Biochemist: How does a nanobody grip a surface where greasy side chains lie among positively charged lysines and arginines? That is the problem at this site on an Enterobacter PerC family transcriptional regulator.

The target is: MVIIPDVMHDPVALKLESAKFWRRAATRWLYVLNRCHNKEQQEAIRRRRDFCIKMSKEKNSTDNLMHYI

The starting nanobody is: QVQLQESGGGLVQAGGSLRLSCAASGSLSGDNVGGWYRQAPGKQRELVAAIEDDDDTYYANSVKGRFTISRDNAANTVYLQMNSLKPEDTAVYYCNVLDFPDPFEVDDYWGQGTQVTVSS

Here is the predicted structure of the unmutated complex.
């Protein structure tokens, strides 16, 4: 069985990522994950959510540079 | 059901300004994300600007410093102020609203689009 992560499109999550609203995107990927039953797709979605969480932490640090640097 | 109505498009000379409006008919929750996308002929639709309910904003690099997104929650309206327009900004502009009535559901609304044409 071959999983093609590019075909796993949730338009809401992708829009949120494009706007760099990473925390909302991560929450949306969790919703998508919970409705997915294919194990390989689940792993792909989990990795996508982990990326959004990482980006959320980096964006938060940048947005508050004057307070943390 | 929410419907979005864009207005404010048209023909303008380079260097000019336009202000787009996107009015929502119906009830939105207090938790939504507004955005403007554009699509030029032969290109994919691209995100131009977006605004969260806490007024955190996003701008594409190609419009930073020239475009300003804002909202009026009392009027359920999202605005895009477009200054210093260039021919490259010519596109159909689409309003998008992601409405979050609870943490697990989202309603994804699109307008029908408004043409912006910037002549040199």
């Amino acid at each position: 069985m071959v999983i093609i992560p590019d075909v796993m499109h949730d338009p809401v999550a992708l829009k949120l990522e494009s706007a760099k609203f990473w925390r909302r995107a991560a929450t949306r990927w969790l919703y998508v994950l919970n409705r997915c039953h294919n194990k390989e797709q689940q792993e792909a979605i989990r990795r996508r959510r982990d990326f959004c969480i990482k980006m959320s932490k980096e964006k938060n640090s940048t947005d508050n540079l004057m307070h943390y640097i | 059901q929410v419907q979005l109505q864009e207005s404010g498009g048209g023909l303008v000379q380079a260097g000019g300004s336009l202000r787009l409006s996107c009015a929502a008919s119906g009830s939105l929750s207090g938790d939504n994300v507004g955005g403007w996308y554009r699509q030029a002929p032969g290109k994919q639709r691209e995100l131009v600007a977006a605004i969260e309910d806490d007024d955190d904003t996003y701008y594409a690099n190609s419009v930073k410093g020239r475009f300003t997104i804002s909202r009026d929650n009392a009027a359920n309206t999202v605005y895009l102020q477009m200054n210093s327009l260039k021919p490259e900004d010519t596109a159909v502009y689409y309003c998008n609203v992601l409405d979050f009535p609870d943490p697990f559901e989202v309603d994804d609304y699109w307008g029908q689009g408004t043409q912006v044409t910037v002549s040199s």

Structural biologist: It has to cover the nonpolar groups without stranding the charges. Every structure and outcome here comes from a prediction model, with no binding measurements behind it. Numbering runs sequentially along each chain, not by an antibody scheme.

Biochemist: The first round is V33R, in CDR1. What happens?

Structural biologist: It ranks lower than the start. The binder's V33 rests against the target's F21 and R24, and with arginine there the model cannot place the nanobody reliably. A long positive side chain probably crowds that spot and repels R24.

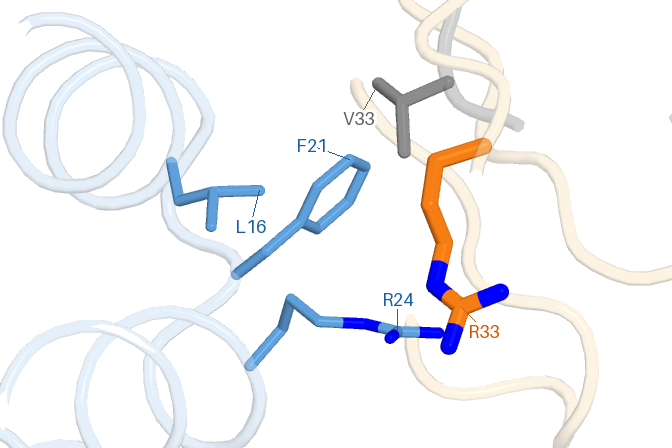
V33R near target L16, F21 and R24, with the old side chain gray, the new one orange and target residues blue. In every panel, a dashed line is a polar contact in that particular model; some don't hold up in repeat predictions, and the text doesn't count them.

Biochemist: What about D31G/E52M/D53T, across CDR1 and CDR2?

Structural biologist: That also ranks lower. All three original acids form salt bridges with the target's R24, and E52 also lies against its F21. No dependable complex emerges without them. Losing so much negative charge around one arginine is a plausible cause, though the substitutions cannot be separated.

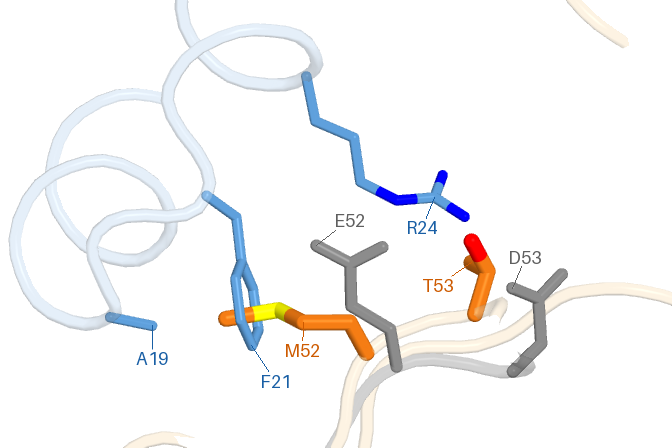
E52M and D53T with target A19, F21 and R24.

Biochemist: And D31G/L98Y, which brings in CDR3?

Structural biologist: It is less likely to bind, by the model. The binder's L98 nestles among target V12, K15 and L16, where a larger, more polar tyrosine may fit poorly, while glycine gives up a salt bridge to target R24. The new arrangement is too uncertain to say which matters.

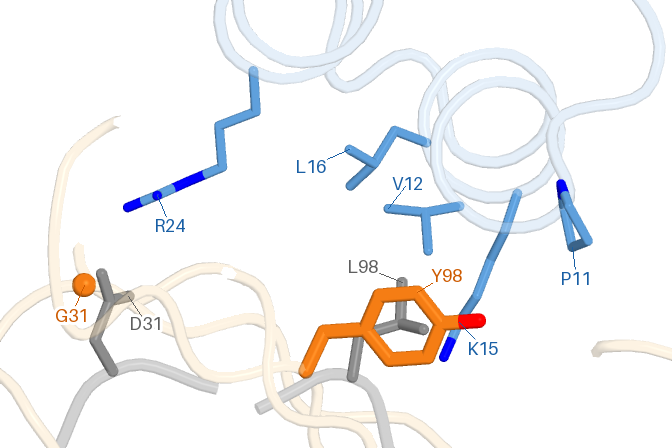
L98Y and D31G with target P11, V12, K15, L16 and R24.

Biochemist: How does V33M/E52F do?

Structural biologist: It ranks lower, so the start remains the best design so far. Both original residues touch the target's F21 and R24, the glutamate through a salt bridge to the arginine. The variant has no trustworthy placement; I suspect the added bulk, the lost charge or both.

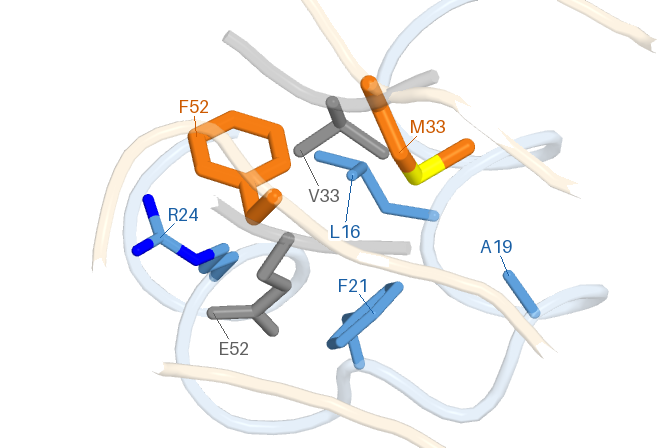
E52F and V33M with target L16, A19, F21 and R24.

Biochemist: Next is Y58G, in CDR2.

Structural biologist: This ranks higher and becomes the best design so far. The tyrosine lies across target A19, K20 and F21, whereas glycine only grazes A19 and F21. Those contacts do not explain the gain. Perhaps removing the ring lets neighboring binder residues settle better around the target's F21.

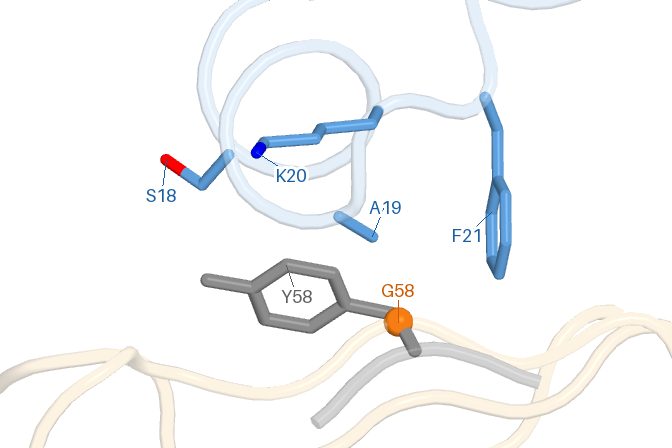
Y58G with target S18, A19, K20 and F21.

Biochemist: With G58 carried forward, what does D31S do?

Structural biologist: It ranks about the same and is not kept. The binder's salt bridge to target R24 becomes a hydrogen bond from serine. A neutral polar group seems sufficient here, possibly because the binder's E52 and D53 still supply negative charge.

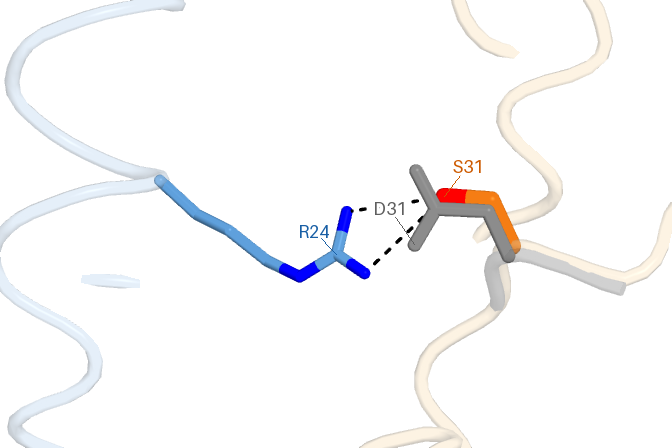
D31S with target R24.

Biochemist: What comes of F100H, in CDR3?

Structural biologist: It ranks far lower. The binder's F100 lies against target L16 and R24, and with histidine the model gives no clear picture of the complex. The smaller, more polar ring is probably a poorer partner for that leucine and arginine.

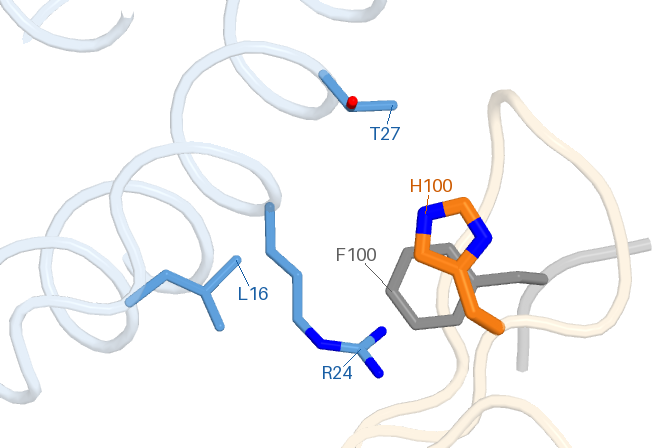
F100H with target L16, R24 and T27.

Biochemist: And E52N on its own?

Structural biologist: By the model, it is less likely to bind than the best design so far. Asparagine still touches target F21, and it leans against R24, but a hydrogen bond to that arginine replaces the salt bridge. The side chain loses both charge and length, and this round cannot tell those effects apart.

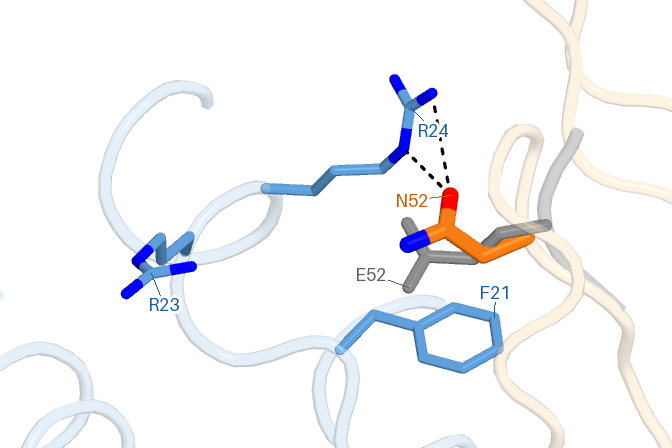
E52N with target F21, R23 and R24.

Biochemist: What about E52Q/D99N, in CDR2 and CDR3?

Structural biologist: The pair ranks higher, and both are carried forward. Glutamine keeps the contact with target F21 and hydrogen-bonds to R24 in place of the salt bridge, so a charge at binder position 52 appears dispensable. Glutamine has glutamate's reach, which asparagine lacks, and that may be the difference. Binder residue 99 has no consistent target contact before or after, but it could still contribute through the loop.

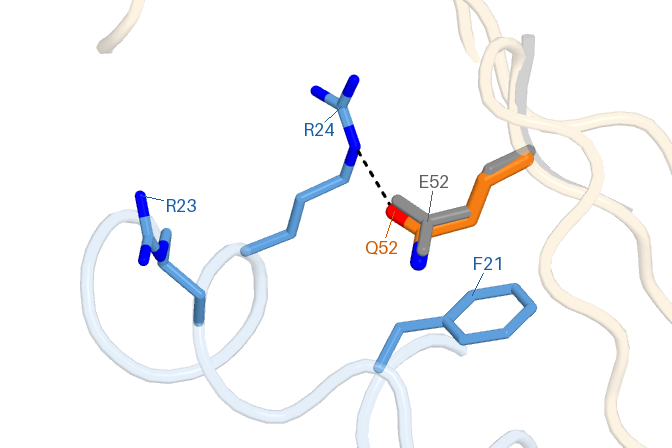
E52Q with target F21, R23 and R24.

Biochemist: Then comes N96R/P103W/F104Y, all in CDR3.

Structural biologist: It ranks far lower. Beforehand, the binder's N96 sits against target K15, P103 brushes target T27, and F104 covers target T27, L30 and Y31. Afterward the model finds no convincing complex. Arginine beside a lysine, a bulky tryptophan or an extra hydroxyl on a largely nonpolar patch could each be responsible.

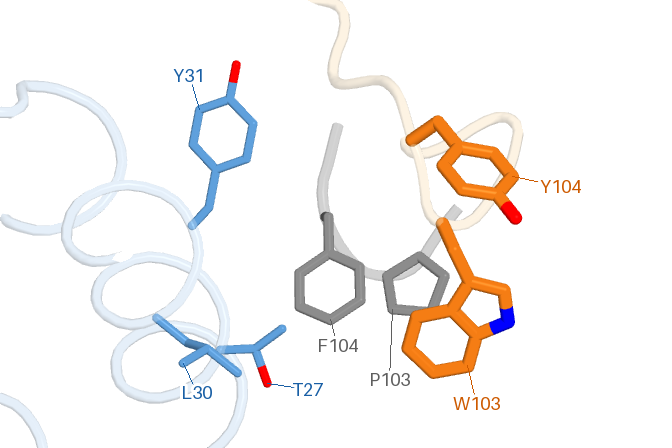
F104Y and P103W with target T27, L30 and Y31.

Biochemist: How about Q52F/F104V?

Structural biologist: The model makes it far less likely to bind and leaves its position unresolved. Phenylalanine cannot reproduce the glutamine's hydrogen bond to target R24, and valine is probably too small to span target T27, L30 and Y31. Two parts of the interface change together, so neither can be singled out.

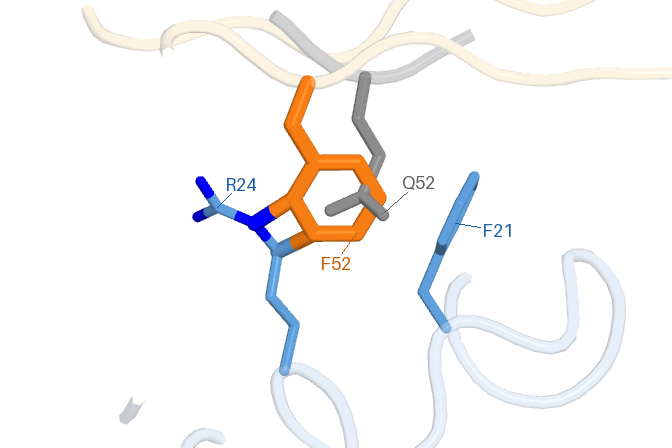
Q52F with target F21 and R24.

Biochemist: What does F100L do in CDR3?

Structural biologist: It ranks far lower. The ring that rests on target L16 and R24 is gone, and the leucine variant cannot be docked with confidence. Hydrophobicity alone seems insufficient. Taken with the histidine result, this suggests a need for a six-membered aromatic ring, whose face can interact favorably with arginine's positive group.

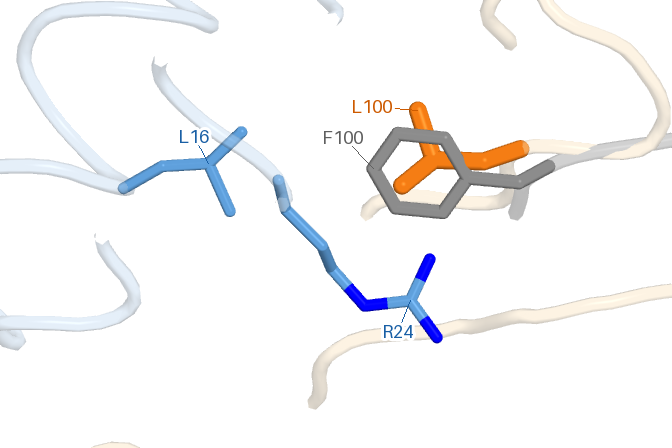
F100L with target L16 and R24.

Biochemist: Back in CDR1, what about V33K?

Structural biologist: It is far less likely to bind, by the model. In the best design so far, the valine touches target F21; with lysine, no reliable contacts can be read. Like arginine earlier, it suggests that a long positive side chain is unwelcome so near the target's R24.

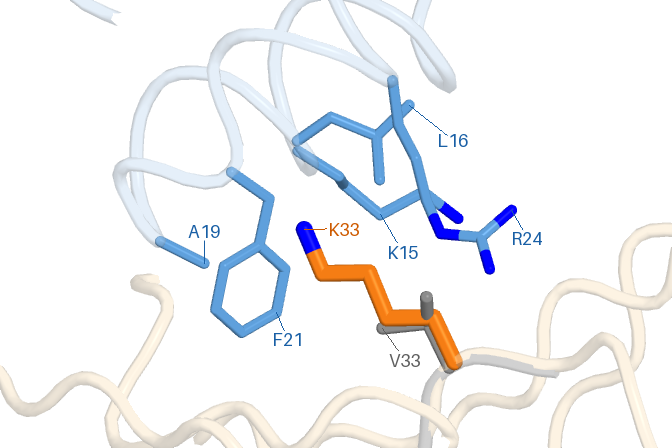
V33K with target K15, L16, A19, F21 and R24.

Biochemist: And T57V/D108Y, in CDR2 and CDR3?

Structural biologist: That ranks far lower, with no settled binding mode. The binder's T57 only skims target F21, whereas D108 touches target V12 and forms a salt bridge with K15. Losing that bridge is the more obvious suspect, though the pair cannot establish it.

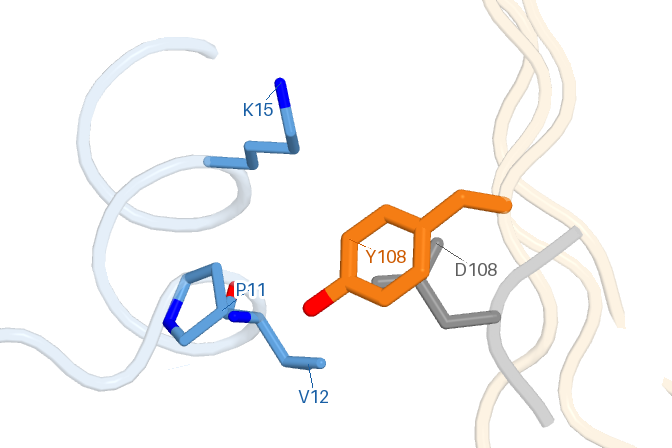
D108Y with target P11, V12 and K15.

Biochemist: How does A50V fare in CDR2?

Structural biologist: It ranks far lower. The alanine's methyl group sits directly against target F21, and with valine the model loses confidence in the complex. I infer a tight fit, with little room for two more methyl groups.

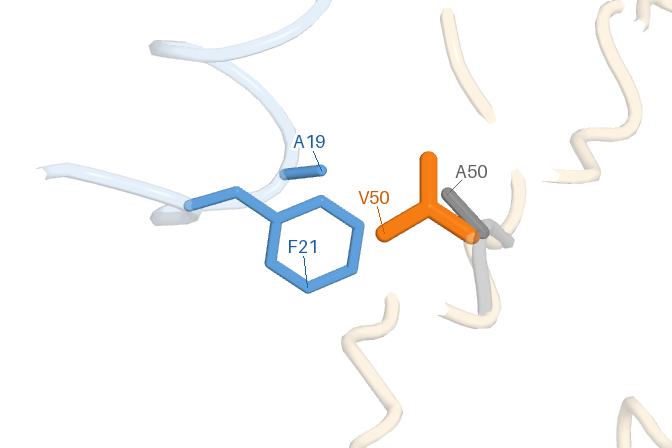
A50V with target A19 and F21.

Biochemist: What about D108L alone?

Structural biologist: By the model, it is far less likely to bind, and its placement is uncertain. Leucine could in principle keep the aspartate's contact with target V12, but it cannot pair with the charge on K15. That points toward the salt bridge as the important feature.

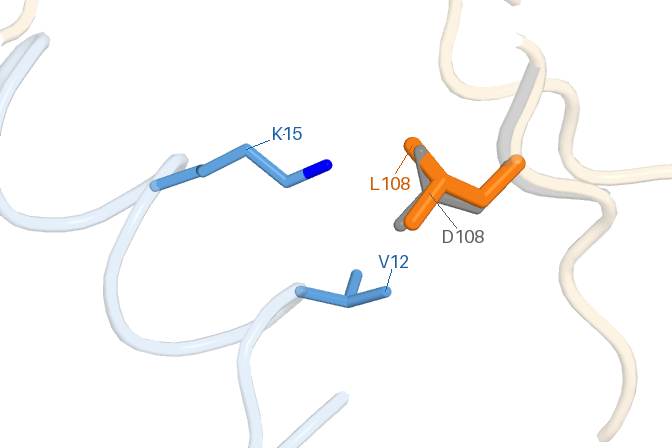
D108L with target V12 and K15.

Biochemist: Next is F100Y/P103G/E105I, within CDR3.

Structural biologist: It ranks higher, and all three join the best design so far. The binder's Y100 keeps an aromatic ring against target R24, though the contact with L16 drops away. G103 brushes target T27 as proline does, and I105 gains a light touch on target Y31, where glutamate has no lasting contact. The gain might come from the tyrosine, a more flexible loop or the new nonpolar contact; these small changes do not reveal which.

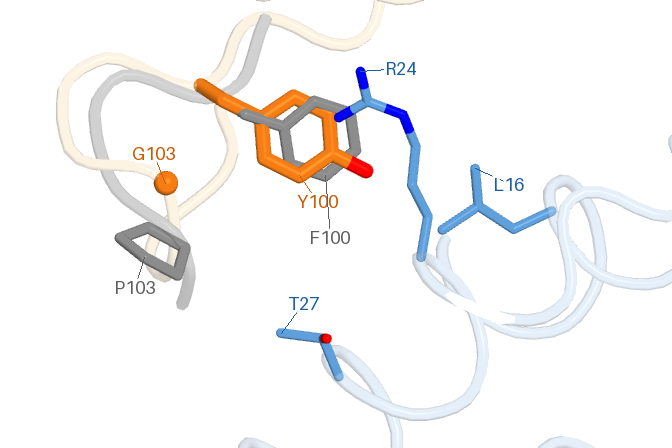
F100Y and P103G with target L16, R24 and T27.

Biochemist: And D108N?

Structural biologist: It ranks far lower. Asparagine nearly matches the aspartate that touches target V12 and pairs with K15, yet the model no longer arrives at a credible complex. With shape largely preserved, this is the clearest sign that binder position 108 needs its negative charge.

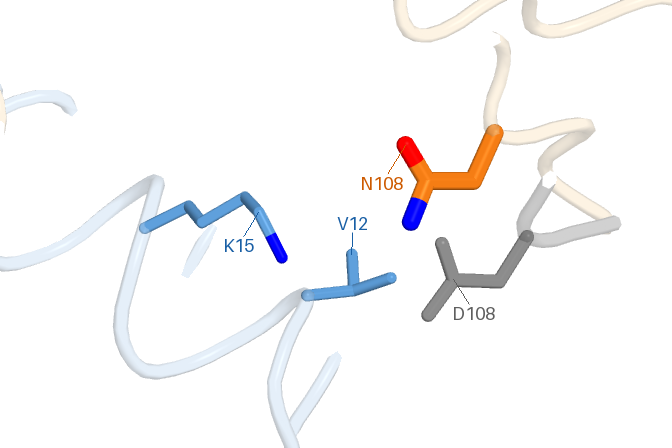
D108N with target V12 and K15.

Biochemist: What happens with A50I/D53W/F104L?

Structural biologist: It is far less likely to bind, by the model, and its contacts cannot be trusted. Isoleucine adds bulk against target F21, tryptophan removes a salt bridge to target R24, and leucine takes the ring away from target T27, L30 and Y31. The A50V result makes crowding plausible, but all three may contribute.

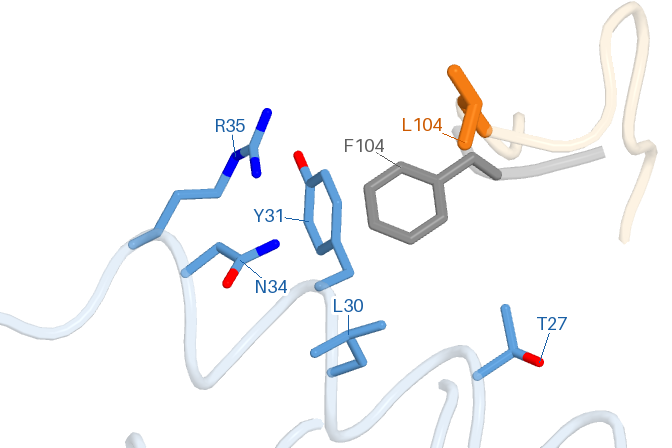
F104L with target T27, L30, Y31, N34 and R35.

Biochemist: Which design comes out best overall?

Structural biologist: The one carrying E52Q/Y58G/D99N/F100Y/P103G/E105I. It ranks far higher than the start, although the model is only moderately confident of its interface, and the binder's framework K64 lies near the like charge of target K20.

Its sequence is: QVQLQESGGGLVQAGGSLRLSCAASGSLSGDNVGGWYRQAPGKQRELVAAIQDDDDTGYANSVKGRFTISRDNAANTVYLQMNSLKPEDTAVYYCNVLNYPDGFIVDDYWGQGTQVTVSS

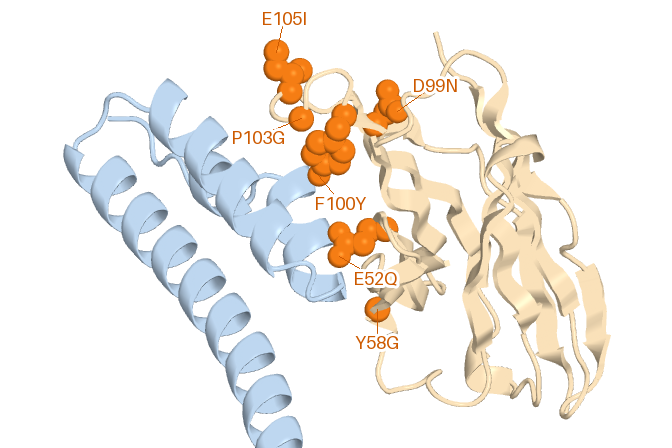
The whole final complex, with the target pale blue, the binder pale orange and side chains that differ from the start as orange spheres.

Biochemist: So what does this target want from a binder?

Structural biologist: The predictions favor different partners for two of its positive residues. Target K15 calls for an acid at binder position 108, where even asparagine fares badly. Target R24 suits a phenylalanine or tyrosine at binder position 100, surrounded by polar groups: aspartate or serine at 31, glutamine or glutamate at 52, and the aspartate at 53, which is never varied alone.

For the nonpolar patches, the favored design keeps the binder's small A50 and V33 against target F21, with glycine nearby at 58. Its L98 covers target V12 and L16, and its F104 covers target T27, L30 and Y31, though the evidence for those two comes from combined substitutions. The predictions argue against a positive charge at 33, extra bulk at 50, leucine or histidine at 100, and a neutral residue at 108.